User: The target is a cyclic nucleotide-binding domain-containing protein from Pseudomonadota: MTSALELCHGLPVQQVANGQTLLEEGVRTDRLYVLRTGSFAVVRHGVRVVRIGEPGAFLGEISAVLGSGPSASVVATEDSSVHVIEQAEAAVQRDPALTLLIAQLLARRLQAVTAYLVDIRQQYADTNTHLALMDQVLARLMEMQPGRGLPPGSERADVPDY
The starting minibinder is: SDEIVRRQASVYRKMKILFAAQGSPLADRLGRRLTRSYRRFMRLYREAGDDEAAKARLRREMHAALTRAFAALLMIMLLGRSV

Structure prediction before any mutation:
Amino acid sequence: MTSALELCHGLPVQQVANGQTLLEEGVRTDRLYVLRTGSFAVVRHGVRVVRIGEPGAFLGEISAVLGSGPSASVVATEDSSVHVIEQAEAAVQRDPALTLLIAQLLARRLQAVTAYLVDIRQQYADTNTHLALMDQVLARLMEMQPGRGLPPGSERADVPDY
Amino acid sequence: SDEIVRRQASVYRKMKILFAAQGSPLADRLGRRLTRSYRRFMRLYREAGDDEAAKARLRREMHAALTRAFAALLMIMLLGRSV
């Protein structure tokens, strides 16, 4: 499986100090980033929502695909580094590998999120099977947390990005 | 059954860790709510003794609570990161 880091071979690396804003809500820069090291918080309307820390994570992929300003700010929560994709809208339109990778990423997010639409009034479904599915998804999400096991992108070719 | 309760514990533990890892007031609040629900479930489940109807109801209620927390965690981690 192609990781986003494999697409970044030879691209510039930007250092991002702890507390530095990488993407500012509503401010269009036409840049897409790929996380190399460190971690970031997504801040929506002044509220931290989530932390992103896995190597290969995209930062600004929605804005790049839609040609829009970021819907949220992205702020480093430790000293970090990212690959920089300039002219992001054009890059997404011209590079089939990048486009397919983003499409696959978004498709997997959609699949995972729609699993919560299971109607629990259909309780004849095997409870053990549903709990096992949740447990499997949660185990994968825990691997999105930094600092465990093998180096990112080198020995994790079979681990899907979300 | 005891297998369901064991799986619920595994799911709960992972979600507690993931909620705490987000560095977010919303995630922290949801994680605390889940912990309160799980602790209440474990207490009532123990107190139910041999009342299998009560135990079955409690397992269904905890499953529903875990499902709601799971959906919220996915929204935070996957939709919340979509920038």
Where do they meet?

Model: Binder helices 1 and 3 lie against a largely hydrophobic helical surface that includes target L131, M134, L138 and L141. The binder's C-terminal end reaches toward target R109 and the neighboring strands. All structures and binding changes here are computed, not measured. Each mutant is compared with the template, the best design so far.

User: Is I76V+L79F better, worse or the same as the starting template?

Model: Far worse, by prediction. Binder I76 rests on target V50, and binder L79 on target V113. The mutant cannot be placed reliably, so its contacts are unknown, and neither substitution can be blamed alone.

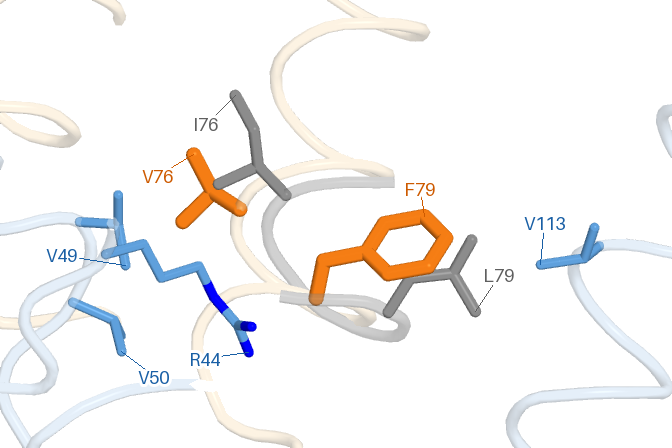
I76V+L79F, with old side chains gray, new ones orange, and target R44, V49, V50 and V113 blue. These views use one predicted model apiece and draw its polar contacts as dashes; a bond that most other predictions lack is treated as absent in the text.

User: True or false: R7K would cost the binder some binding.

Model: False; it is predicted to gain binding. In helix 1, arginine lies against target N128 and L131 and hydrogen-bonds to N128. Lysine keeps the charge and packing but lacks that bond in this model, so the contacts don't explain the gain. R7K joins the template.

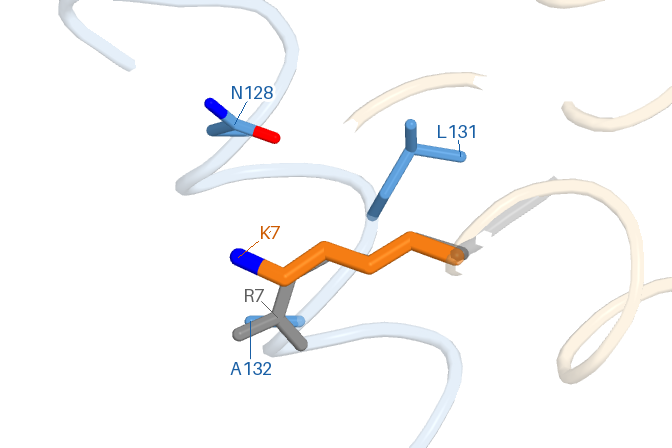
R7K beside target N128, L131 and A132.

User: What's the likely effect of R81E+V83F?

Model: A large predicted loss. Binder R81 forms a salt bridge with target E54, while the binder's terminal V83 nestles among target V42, P70 and V74. No dependable arrangement emerges for the mutant. Charge reversal, added bulk or both could be responsible.

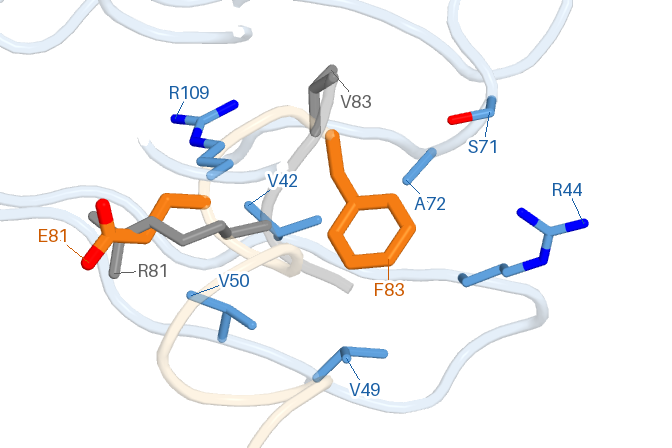
R81E+V83F near target V42, R44, V50, A72 and R109.

User: How does S24Y+M77L compare with the template?

Model: It is predicted to bind better. In the binder's loop, tyrosine keeps serine's contact with target V49 but drops the hydrogen bond to its backbone. In helix 3, leucine meets target L141 as methionine does. Hydrophobic fit may improve, though the credit cannot be divided. Both substitutions carry forward.

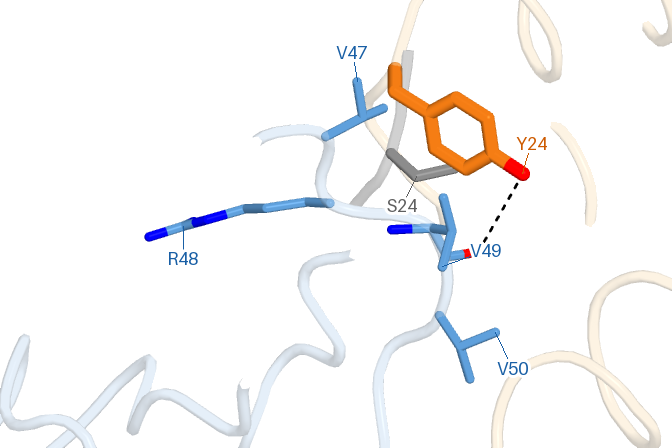
S24Y beside target V47, R48, V49 and V50.

User: True or false: A21R+Y24E would weaken binding.

Model: True, and the computed loss is large. Binder A21's backbone hydrogen bond to target R51 gives way to arginine bonds with the backbone of target M142 and Q145. Binder position 24 shifts from target V49 to R48. The new contacts apparently don't compensate, and either substitution could be responsible.

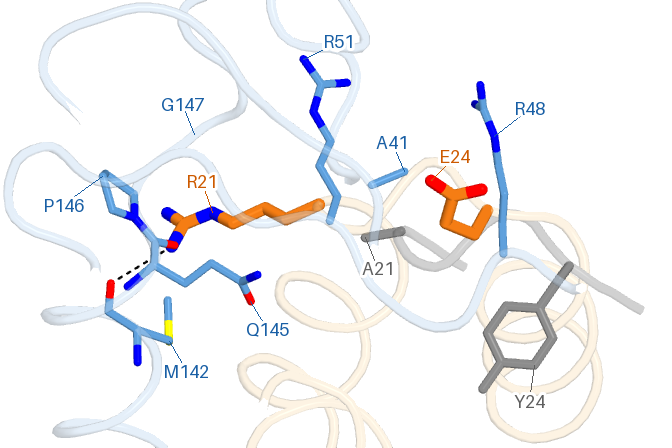
A21R+Y24E with target R48, R51, M142 and Q145.

User: What should I expect from L18S?

Model: A large drop in modelled binding. From helix 1, leucine presses against target L141, M142 and Q145. Serine only grazes the last two, suggesting that this patch needs a substantial nonpolar side chain.

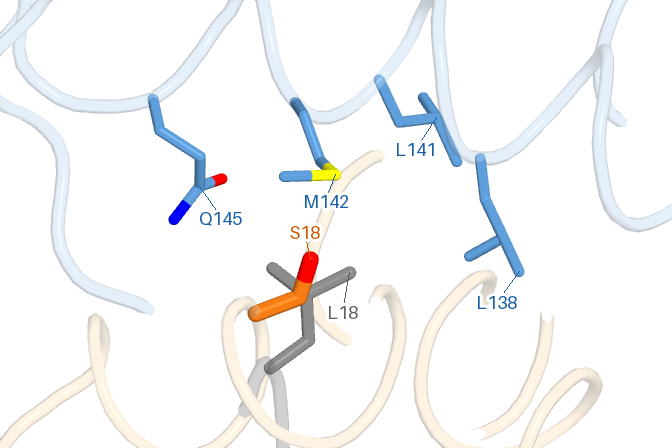
L18S facing target L138, L141, M142 and Q145.

User: Is L77G better, worse or the same?

Model: Much worse, as predicted here. Binder L77 covers target L141, whereas glycine merely brushes target V50. Removing the side chain probably leaves a gap, and glycine may also loosen helix 3.

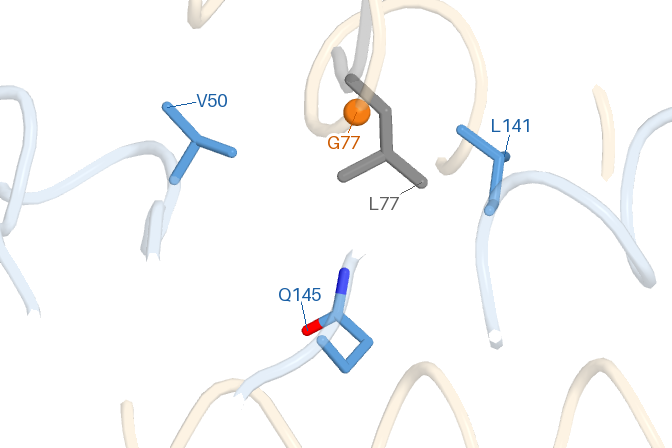
L77G near target V50, L141 and Q145.

User: True or false: T67F would give up some binding.

Model: True; predicted binding falls sharply. Threonine in helix 3 sits against target Y116 and H130. Phenylalanine keeps both and adds target I120, but binder L78 loses target Y162, and binder K7 its hydrogen bond to target N128, present in this template. The ring may nudge the binder out of position.

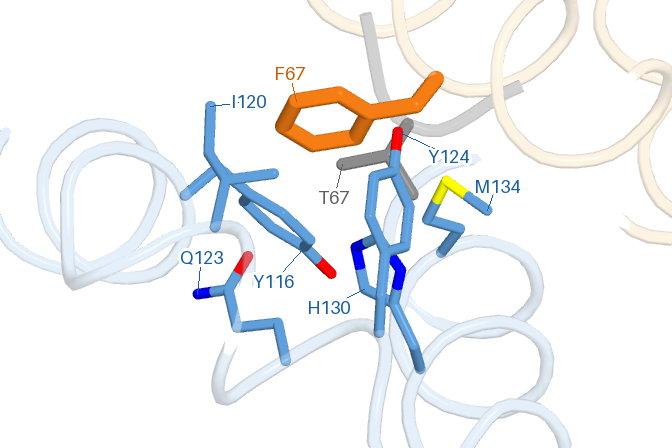
T67F among target Y116, I120, H130 and M134.

User: What's the likely effect of R59I?

Model: No real change in predicted binding. Neither side chain makes lasting contact with the target from this part of helix 3, which probably explains the tolerance. The template keeps R59.

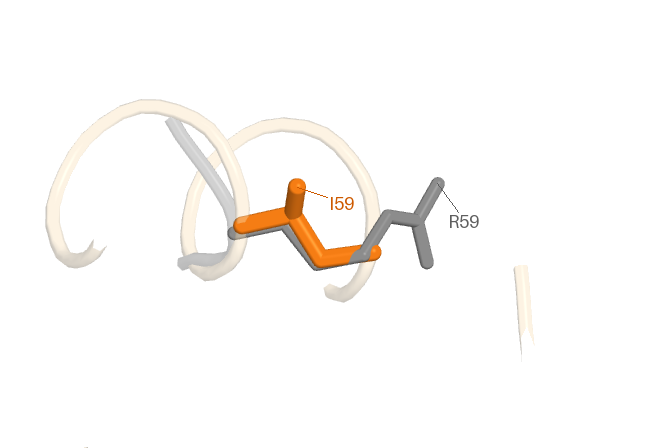
R59I, with no target residue close enough to draw.

User: Does H63T bind better, worse or the same?

Model: Worse, according to the prediction. Histidine in helix 3 fits against target T127, H130 and L131 and hydrogen-bonds to H130. Threonine scarcely reaches them, so it seems too short for this spot.

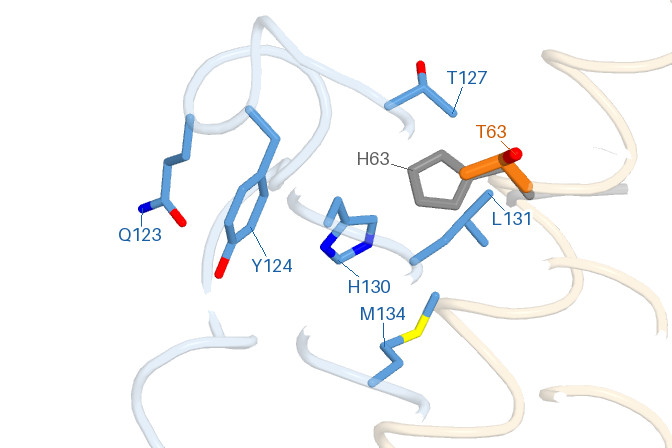
H63T beside target T127, H130 and L131.

User: True or false: M62F+T67S would cost binding.

Model: True, a loss is predicted. Binder position 62 has no stable target contact either way, while serine at 67 gives up most of the packing on target Y116 and H130. Threonine's methyl group may matter, but M62F could also disturb the binder's fold.

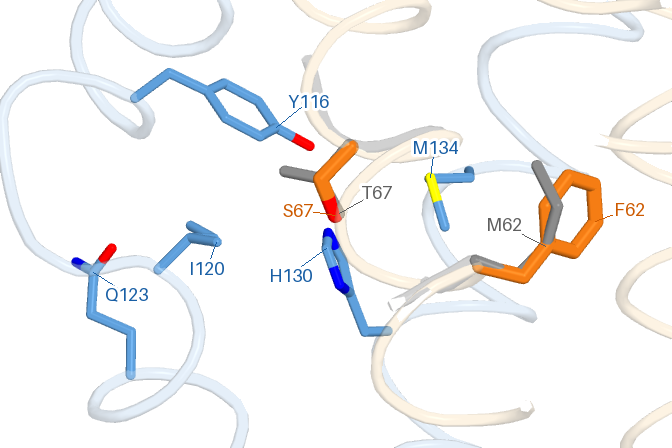
M62F+T67S with target Y116, I120, H130 and M134.

User: What would I4A+L78Y probably do?

Model: It is expected to weaken binding greatly. Alanine in helix 1 loses isoleucine's contact with target T127. In helix 3, tyrosine keeps leucine's contact with target R109 but trades target Y162 for A112, L141 and M144. The two effects cannot be separated.

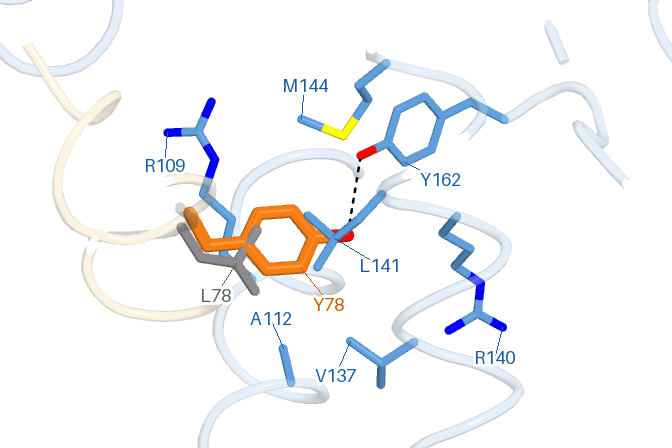
L78Y among target R109, A112, L141, M144 and Y162.

User: Is T67N+L77D better, worse or level with the template?

Model: Its predicted binding is far worse. Asparagine retains threonine's contacts with target Y116 and H130 and adds M134. Aspartate hardly touches target L141, where leucine packs. A charge is probably unwelcome on that nonpolar patch, although T67N may contribute.

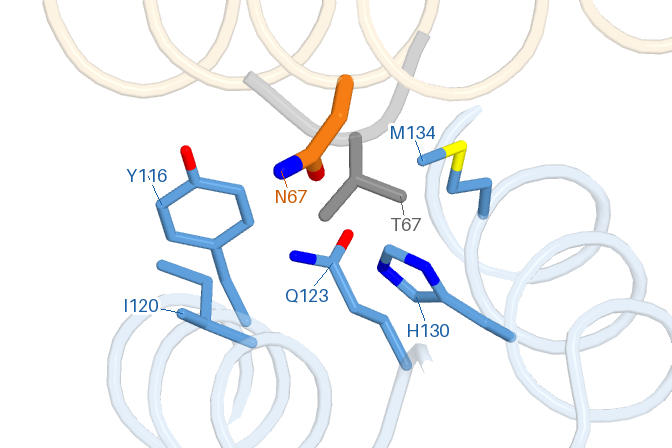
T67N near target Y116, H130 and M134.

User: True or false: L77I would reduce binding.

Model: True; modelled binding declines. Isoleucine keeps leucine's contact with target L141 and adds target V50, so contacts alone don't account for it. Branching nearer the backbone may suit the helix or the available space less well.

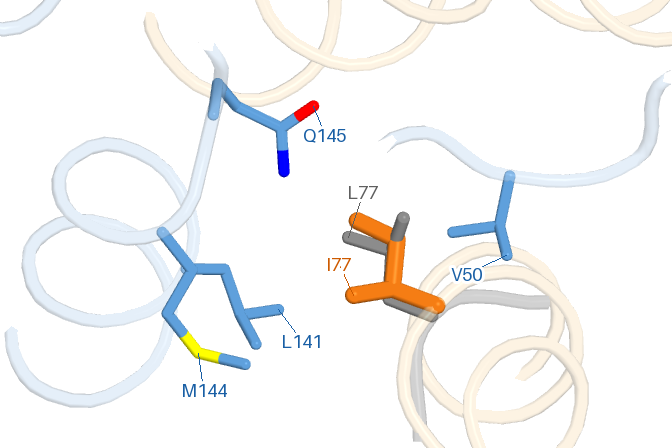
L77I with target V50, L141, M144 and Q145.

User: What's the likely effect of K7R+G80A?

Model: A large computed loss. Arginine keeps the packing on target N128 and L131 but lacks lysine's hydrogen bond to N128. Binder G80's backbone bonds to target R44, whereas alanine touches target V49 instead. K7R reverses an earlier gain, so G80A cannot take all the blame.

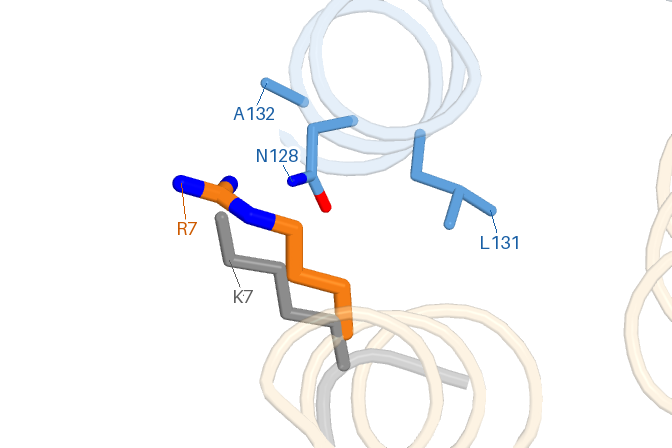
K7R beside target N128, L131 and A132.

User: Is R81E alone better, worse or the same?

Model: Far worse in the prediction. At the end of helix 3, arginine lies along target I52, R109 and M144 and pairs with target E54. Glutamate instead touches target V50 and pairs with target R109. Arginine's reach and its salt bridge apparently outweigh the cost of a positive neighbor.

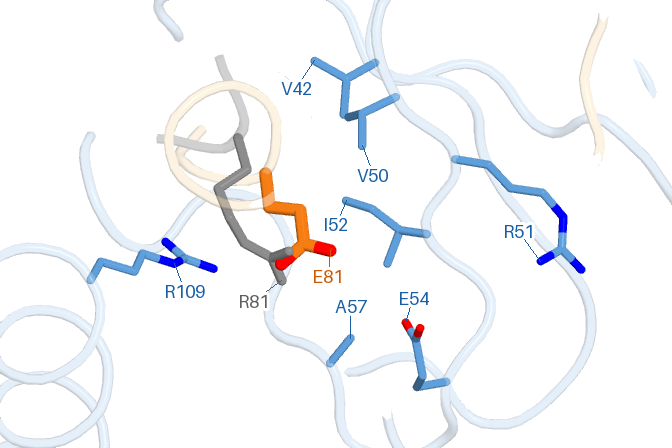
R81E among target V50, I52, E54 and R109.

User: True or false: S10Y would cost some binding.

Model: False; predicted binding is about the same. Serine in helix 1 hydrogen-bonds to target D135, which tyrosine only skims, so that bond looks dispensable. The template keeps S10.

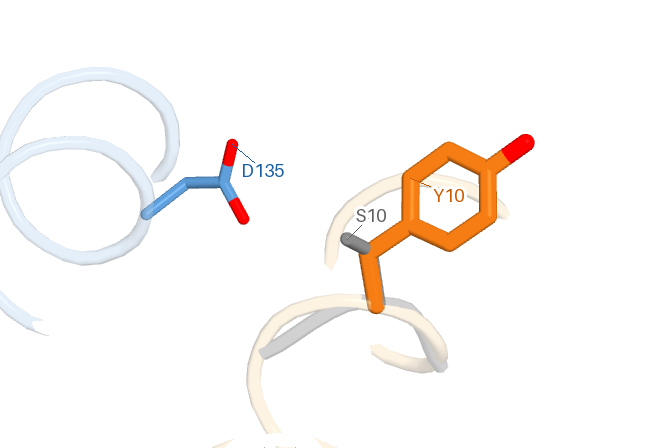
S10Y next to target D135.

User: Which design comes out best overall?

Model: The one carrying R7K+S24Y+M77L, which has a confidently modelled interface and is predicted to bind better than the start: SDEIVRKQASVYRKMKILFAAQGYPLADRLGRRLTRSYRRFMRLYREAGDDEAAKARLRREMHAALTRAFAALLMILLLGRSV

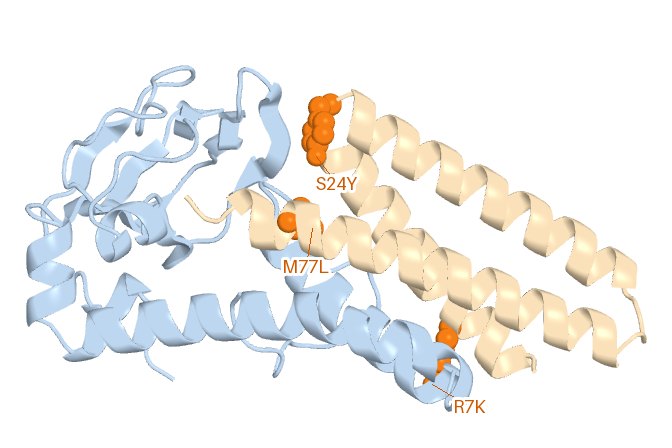
The final complex, with the target pale blue, the binder pale orange and the R7K+S24Y+M77L side chains as orange spheres.

User: What does this target want from a binder?

Model: The predictions favor closely fitted nonpolar side chains on the target's helices. The clearest cases are binder L18 and L77, both against target L141; at 77, even isoleucine falls short. Binder V11, M15 and F70 extend that surface around target L138, though none is varied here.

Around this core, they favor binder R81 for its length and its pairing with target E54, binder H63 for packing and hydrogen bonding at target H130, lysine at binder position 7, and modestly sized threonine at 67. Binder Y24 is supported only together with L77.

They disfavor shrinking binder positions 18, 63 or 77, reversing the charge at 81, and placing a bulky ring at 67. Binder positions 10 and 59 tolerate the substitutions tried. A new contact is no guarantee of better predicted binding, especially when existing ones are lost.